# Designing a minibinder against the McjB C-terminal domain

The target is the Microcin J25-processing protein McjB C-terminal domain-containing protein, from Bacillales.

Target sequence: MVLILQKVKTLVSLDSRKRKMLNEAFFYLAWARILKIIPFKKLAPSLGIQMEETTLENIRENRETLQNVSDVIHIMSIYTFWESQCLVKAIAGMKMLQKRRIESTLYFGTAKDEEGKMIAHAWLRSGAFYVTGVEGMEKFTVVTKFANRIIDKEIRGNNDENQ

Starting binder, the first parent sequence: MDESEEEELQQAIVYAIFLLHDLDDLERAAKGGNEPLQKYLDKVQDIGSRYLEYLIERRQEEQRRRRQ

Modelled complex:
Amino acid sequence: MVLILQKVKTLVSLDSRKRKMLNEAFFYLAWARILKIIPFKKLAPSLGIQMEETTLENIRENRETLQNVSDVIHIMSIYTFWESQCLVKAIAGMKMLQKRRIESTLYFGTAKDEEGKMIAHAWLRSGAFYVTGVEGMEKFTVVTKFANRIIDKEIRGNNDENQ
Amino acid sequence: MDESEEEELQQAIVYAIFLLHDLDDLERAAKGGNEPLQKYLDKVQDIGSRYLEYLIERRQEEQRRRRQ
């Protein structure tokens, strides 16, 4: 109880923009857990184009946003009981970036533990910045990936020649 | 294997990865409590791990076949 109250006080002391992003991170972390229940055929398009990657080139304008998304996902995952689920963090981060029209690549990798059992890890990259799941990712072999690219439907919908 | 079967194999791999993540959470939640449940979760985790390995090997074999 006391530890929870101290964590709440810390969250409230953050600036207003960070607090709004923290609320958003909570929503997307919860939503990412719900998305895992949906049949994969419905889920996969929302993750992006399978087995493709987005650019490794940094976009300077994105740097602060990438850092903020990484920070708020990390902070909020500590306050939830599924902080060990790198998959949920990676999906939530991807959704937050997509809302901000920032493309990203979601990676799923595997490795073997000390007992020889296959274990999985998920992480998120945008440009050369690893937004979530960077710790330990080098131990894992990429098995599948999704390129979440930004499609500008507003431009297509407004063009008289593009129906 | 055609592109539809390839797509289904890719989907199965992602589902197996999701399953392993959920099983990992369930094992963590079961620690320090229900021993019969922990035994069942260990078995399911092992089966899931082997299934994912099989799916990955199947995909690699199909990719080699298509390059020939």

Every structure here is a computer model, and every binding outcome is a prediction scored from such models, not a measurement.

## 1. V14->F/Y15->V

Both positions lie on the binder's helix 1. V14 packs against the target's F40, F108, T144 and F146, while Y15 only just reaches F40. Can the V14->F/Y15->V mutant out-bind the parent sequence?

No, it is predicted to fall short, so the parent sequence stays. The model gives no reliable picture of the new contacts. One possible reason is that phenylalanine is too bulky for a spot that valine already fills.

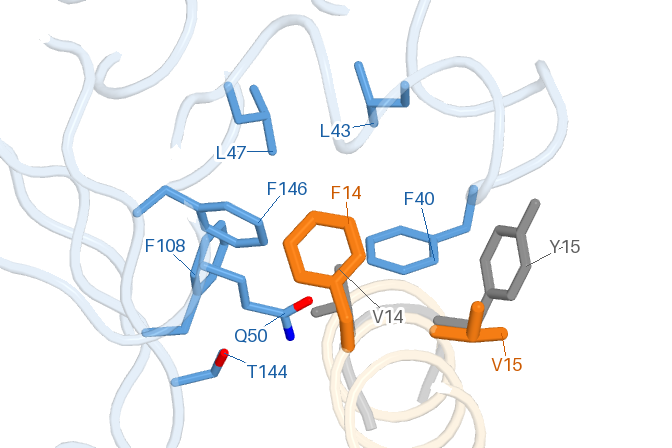
V14->F/Y15->V, with the old side chains in gray, the new ones in orange and the target's residues, including F40, F108, T144 and F146, in blue. The close-ups each come from a single predicted structure, whose polar contacts are dashed; a bond that most other predictions lack is treated as absent in the text.

## 2. R28->F/S49->H

R28, on helix 1, has no lasting contact with the target. S49, on helix 2, packs on the target's M118, and its side chain hydrogen-bonds to that residue's backbone. Is R28->F/S49->H an upgrade?

No, the prediction is a downgrade, and the parent sequence is kept. The mutant's interface is too uncertain to read. Histidine is much larger than serine, which may disturb the close fit at M118, but the pair cannot be separated.

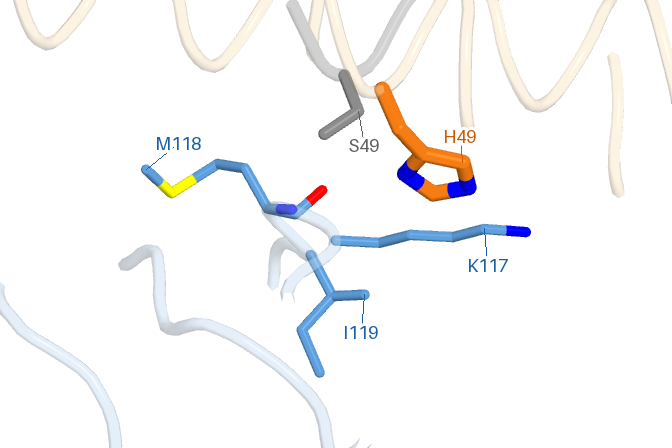
S49->H beside the target's K117, M118 and I119.

## 3. I17->M/F18->W

These neighbours on helix 1 are both hydrophobic. I17 packs on the target's F108, and F18 sits among L43, L87 and F108. Is I17->M/F18->W expected to be affinity-enhancing or affinity-reducing?

Expected to be reducing, so the parent sequence carries on. No dependable contacts can be listed for M17 or W18. Both replacements are still hydrophobic, so the likelier problem is shape: tryptophan is larger than phenylalanine, and methionine is more flexible than isoleucine.

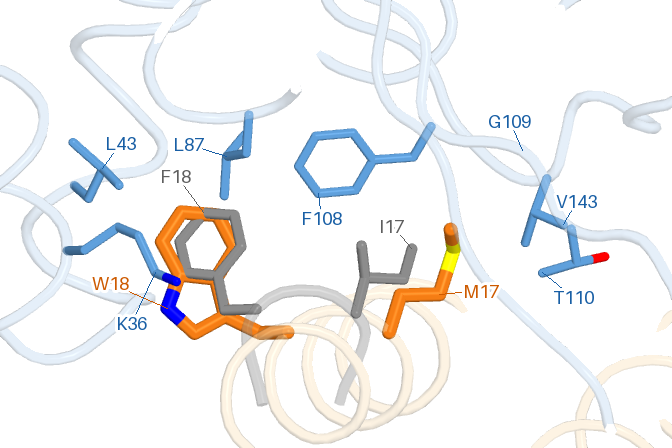
I17->M/F18->W, drawn with target residues including L43, L87 and F108.

## 4. I17->G

Here I17, the helix 1 residue that packs on the target's F108, changes alone. Assuming the I17->G mutant were built, would it beat the parent sequence at binding the target?

Probably not; it is predicted to fall far short, and the parent sequence remains. The model does not settle on an interface. Glycine has no side chain to pack on F108 and also loosens helices, and either could contribute to the loss.

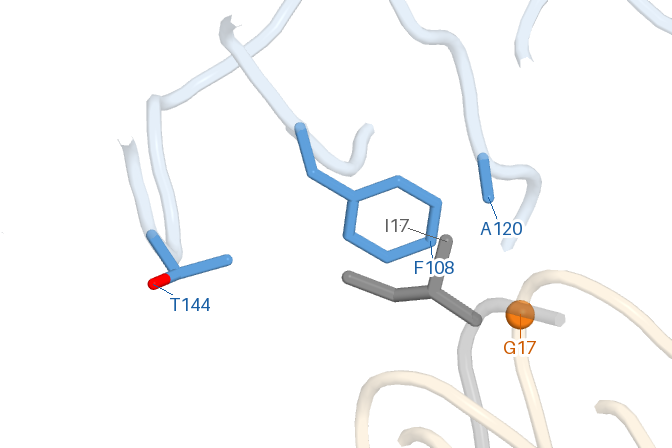
I17->G near the target's F108, A120 and T144.

## 5. D25->M/I56->F

D25, on helix 1, forms a salt bridge with the target's R33 and both hydrogen-bonds to and packs on Q85. I56, on helix 2, packs on M118 and V143. Would the D25->M/I56->F mutant be a stronger or a weaker candidate for binding the target?

Much weaker, by prediction, so the parent sequence is unchanged. The new contacts cannot be trusted. Methionine has no charge to offer R33, which is a likely part of the cost, though I56->F may share the blame.

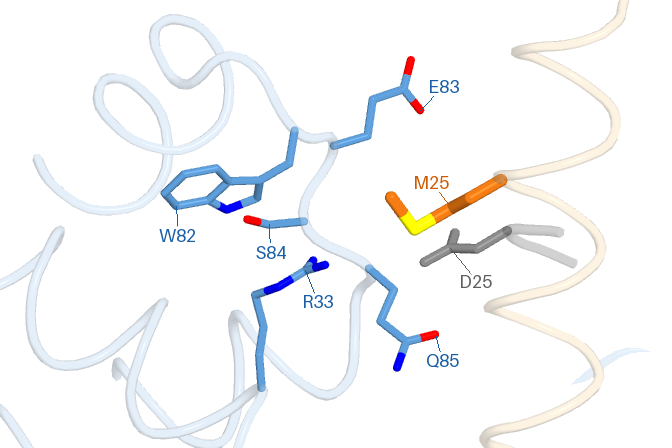
D25->M beside the target's R33, W82, E83, S84 and Q85.

## 6. I17->P/E53->Y

I17 again covers the target's F108. E53, on helix 2, forms a salt bridge with K112 and packs on M118. Does I17->P/E53->Y favour binding or disfavour it?

It is predicted to disfavour it strongly, and the parent sequence stays in place. The modelled interface is again unreliable. Proline tends to break helices, and tyrosine cannot replace glutamate's negative charge; the two effects are not isolated.

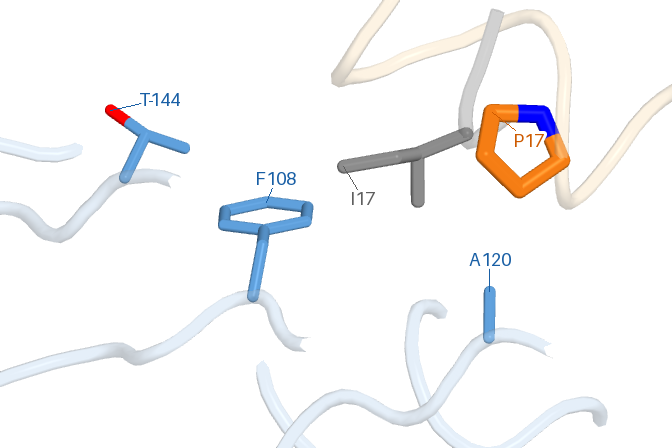
I17->P near the target's F108, A120 and T144.

## 7. Q10->N/D25->E

Q10, on helix 1, lies at the edge of contact with the target's Q50, M51 and T144. D25 has its salt bridge with R33 and its contacts with Q85. Can the Q10->N/D25->E mutant out-bind the parent sequence?

No, the predictions put them about level, and the parent sequence is retained. N10 now packs on Q50. E25 keeps a hydrogen bond to Q85, but the salt bridge with R33 is no longer seen, and V14 loses its packing on F108. Keeping the acid may explain why so little changes overall.

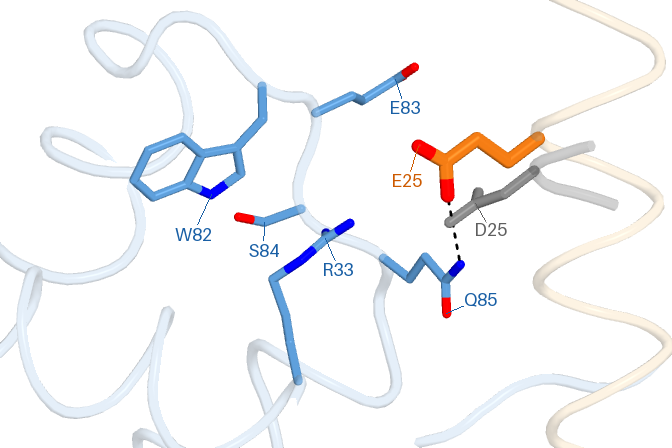
D25->E beside the target's R33, W82, E83, S84 and Q85.

## 8. F18->M/D25->E

F18 packs on the target's L43, L87 and F108, and D25 serves R33 and Q85. Is F18->M/D25->E an upgrade?

No, it is a predicted downgrade, and the parent sequence holds. The contacts cannot be read with confidence. D25->E came out about level in other company, so suspicion falls on F18->M, which removes an aromatic ring, but this pair does not prove it.

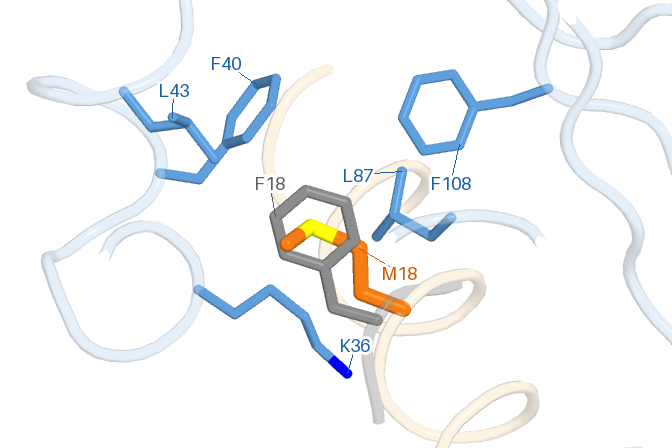
F18->M among the target's K36, F40, L43, L87 and F108.

## 9. L20->T/S49->N

L20, on helix 1, only grazes the target's M118. S49 packs on the same residue from helix 2 and hydrogen-bonds to its backbone. Is L20->T/S49->N expected to be affinity-enhancing or affinity-reducing?

Expected to be strongly reducing, so the parent sequence survives. No trustworthy interface emerges. Both new side chains are polar, and threonine in particular gives up hydrophobic surface near M118, a plausible but unproven cause.

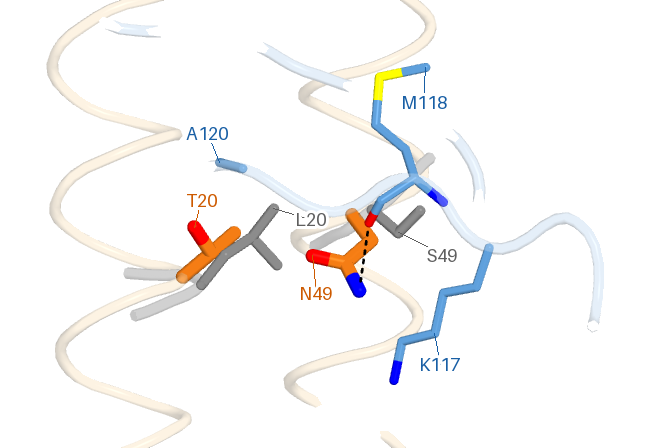
L20->T/S49->N near the target's K117, M118 and A120.

## 10. L23->V

L23 is on helix 1 but has no lasting contact with the target. Assuming the L23->V mutant were built, would it beat the parent sequence at binding the target?

Most likely, yes, and by a large predicted margin: L23->V becomes the new parent sequence. V23 still touches nothing on the target. Elsewhere, Y15 gains a side-chain hydrogen bond to the backbone of I38 and packs on L43, while L20 packs on M118. Against that, V14 loses F108, S49 loses its hydrogen bond, and L52 loses its packing on M118. This mixed exchange does not explain the size of the gain.

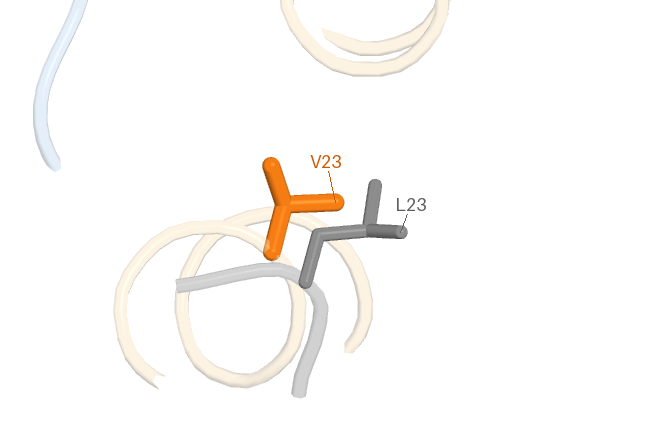
L23->V, with no target residue close enough to be drawn.

## 11. E27->P/I56->K

In the new parent sequence, helix 1's E27 forms a salt bridge with the target's K117, and helix 2's I56 packs on V143. Would the E27->P/I56->K mutant be a stronger or a weaker candidate for binding the target?

Far weaker, the prediction says, so the L23->V parent sequence stays. The model offers no firm contacts. Proline is a poor fit within a helix, and lysine sets a charge where a hydrophobic side chain met valine; either could be responsible.

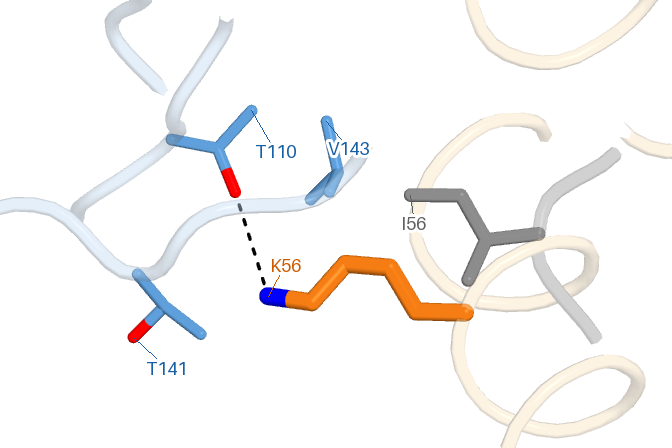
I56->K near the target's T110, T141 and V143.

## 12. F18->W/S49->M

F18 now packs on the target's K36, L43, L87 and F108, and S49 packs on M118. Does F18->W/S49->M favour binding or disfavour it?

It is predicted to disfavour it heavily, leaving the parent sequence as it was. The new interface cannot be read. Both replacements are larger than the residues they displace, so crowding is a reasonable guess.

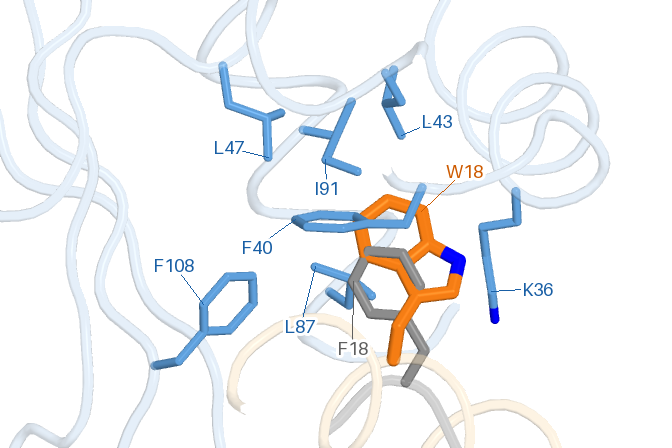
F18->W among target residues including K36, F40, L43, L87 and F108.

## 13. I13->T/D25->F

On helix 1, I13 comes only marginally near the target's V143, and D25 now sits loosely beside R33 and Q85. Can the I13->T/D25->F mutant out-bind the parent sequence?

No, it is predicted to fall far short, and the parent sequence continues. Its contacts remain unresolved. Phenylalanine removes the negative charge facing R33, a likely contributor even though the earlier contact was loose.

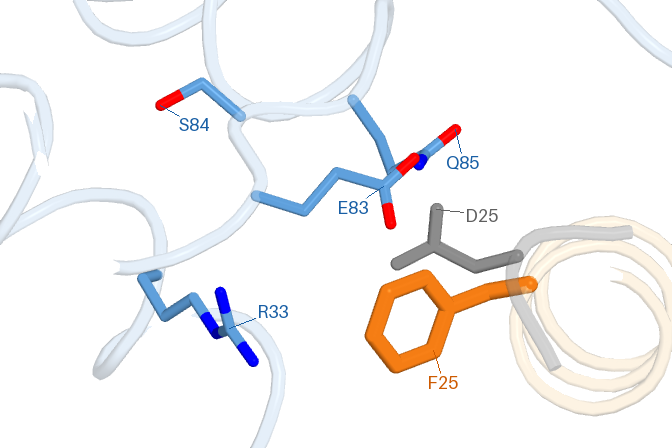
D25->F beside the target's R33, E83, S84 and Q85.

## 14. R59->E

R59, on helix 2, uses its side chain to hydrogen-bond to the backbone of the target's V143. Is R59->E, made alone, an upgrade?

No, it is a severe predicted downgrade, and the parent sequence stays. E59 has no lasting contact. I17 gains A120, H21 gains C86, and S49 regains its hydrogen bond to M118's backbone, but Y15 loses I38 and L43, and I17 loses V143. The missing R59 bond is the most direct suspect.

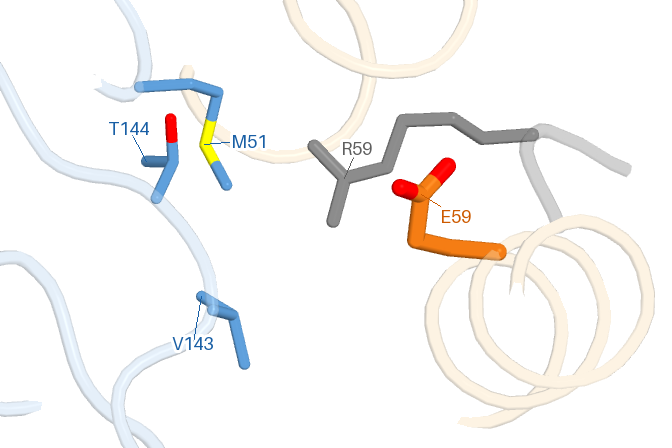
R59->E near the target's M51, V143 and T144.

## 15. H21->F/D25->E

H21, on helix 1, packs on the target's L87, A120 and H121; D25 is loosely placed near R33 and Q85. Is H21->F/D25->E expected to be affinity-enhancing or affinity-reducing?

Expected to be enhancing, by a plain margin, so this mutant becomes the parent sequence. F21 packs on C86, L87, F108, A120, H121 and A122, and its backbone hydrogen-bonds to S84. E25 forms salt bridges with R33 and K36. Q10's backbone also bonds to Q50, while Y15 loses I38 and L43, and F18 loses K36. Added hydrophobic cover and a well-matched charge probably both help, in unknown shares.

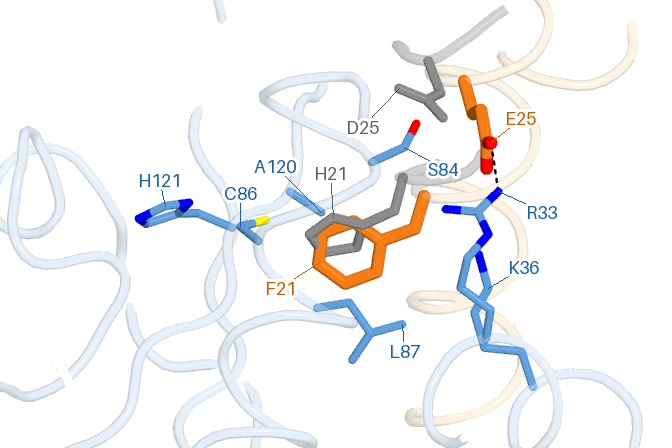
H21->F/D25->E, drawn with target residues including R33, K36, L87 and A120.

## 16. F21->Y/E25->K

Both residues just introduced change again: F21 with its broad packing and backbone bond to S84, and E25 with its salt bridges to R33 and K36. Assuming the F21->Y/E25->K mutant were built, would it beat the parent sequence at binding the target?

Probably not; it is predicted to fall far short, and the parent sequence is kept. Y21 keeps most of the packing and adds side-chain hydrogen bonds to the backbones of H121 and A122, but loses the S84 bond. V14 gains T144, and D42 gains a salt bridge with K117. K25, however, sits near R33 and K36, so repulsion between like charges is the likeliest cost.

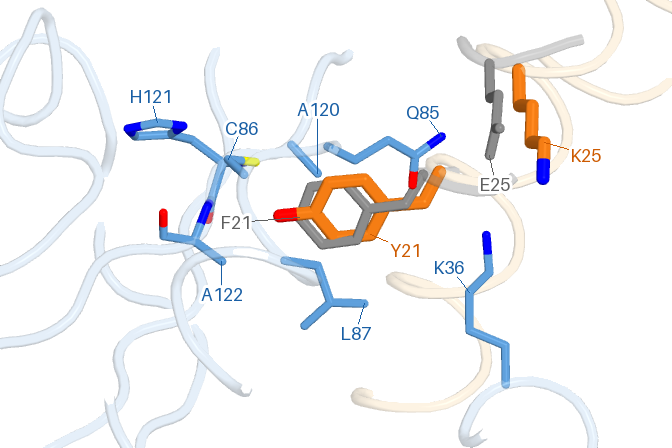
F21->Y/E25->K, drawn with target residues including K36, L87, H121 and A122.

## 17. E25->N/L52->F

E25 still bridges the target's R33 and K36. L52, on helix 2, lies just within reach of T110, M118 and V143. Would the E25->N/L52->F mutant be a stronger or a weaker candidate for binding the target?

Much weaker, it is predicted, so the parent sequence is unchanged. N25 hydrogen-bonds to and packs on Q85, F52 packs on T110, M118 and V143, and L20 gains A120. Those additions do not rescue the mutant, perhaps because neutral asparagine cannot form the lost salt bridges.

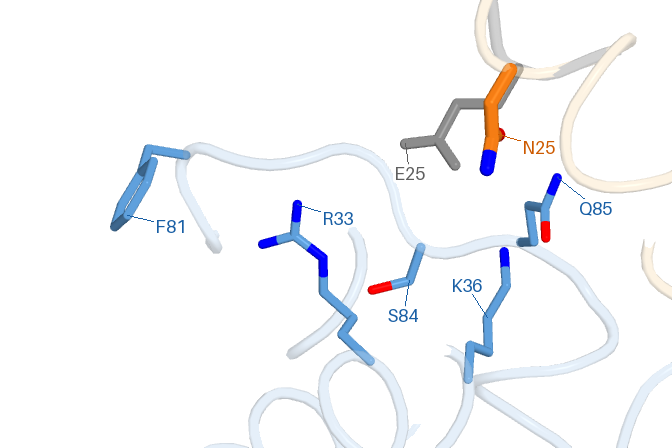
E25->N beside the target's R33, K36, F81, S84 and Q85.

## 18. V14->G/E27->R

V14 packs on the target's F40 and F146, and E27 forms a salt bridge with K117. Does V14->G/E27->R favour binding or disfavour it?

It is predicted to favour it, by a plain margin, and the mutant becomes the parent sequence. G14 scarcely meets F40, and R27 lies near the like-charged K117. Meanwhile Y15 packs on K41 and its side chain hydrogen-bonds to that residue's backbone; Q11 trades F40 for K41, Q10 loses its packing on Q50, and I17 loses V143. Less bulk at position 14 may let Y15 settle closer, but the contacts do not explain why R27 is tolerated.

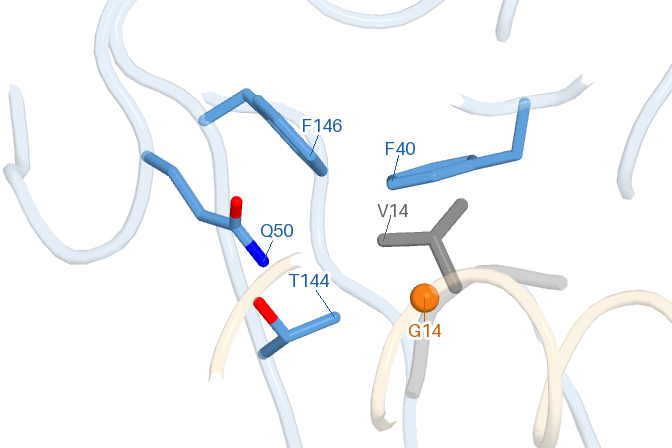
V14->G near the target's F40, Q50, T144 and F146.

## The final design

The last parent sequence is the best overall, and is predicted to bind far better than the start. It carries V14->G, H21->F, L23->V, D25->E and E27->R.

Final binder sequence: MDESEEEELQQAIGYAIFLLFDVDELRRAAKGGNEPLQKYLDKVQDIGSRYLEYLIERRQEEQRRRRQ

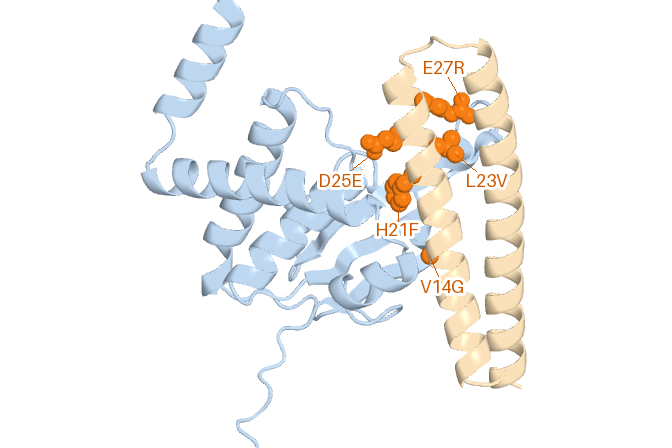
The whole final complex, with the target in pale blue, the binder in pale orange and the side chains that differ from the start as orange spheres.

## What this target wants from a binder

The predictions favor a hydrophobic face on helix 1. I17, F18 and F21 cover the target's L87, F108 and A120 region. Keep isoleucine at 17: glycine alone is predicted to be very costly. Phenylalanine looks best at 18, though its replacements were only tried in pairs.

Position 25 wants an acid facing R33 and K36. Glutamate does well in the final design, while every neutral or positive replacement arrives in a losing pair.

On helix 2, R59 should stay, since reversing its charge alone is predicted to be very damaging. A small serine at 49 and isoleucine at 56 also look sensible beside M118 and V143, and E53 suits K112, but the evidence there comes only from pairs.

Avoid proline within the helices, and don't judge a mutant by its number of contacts. L23->V, which never touches the target, brings a large predicted gain, and its cause remains open, as does the split of credit between V14->G and E27->R.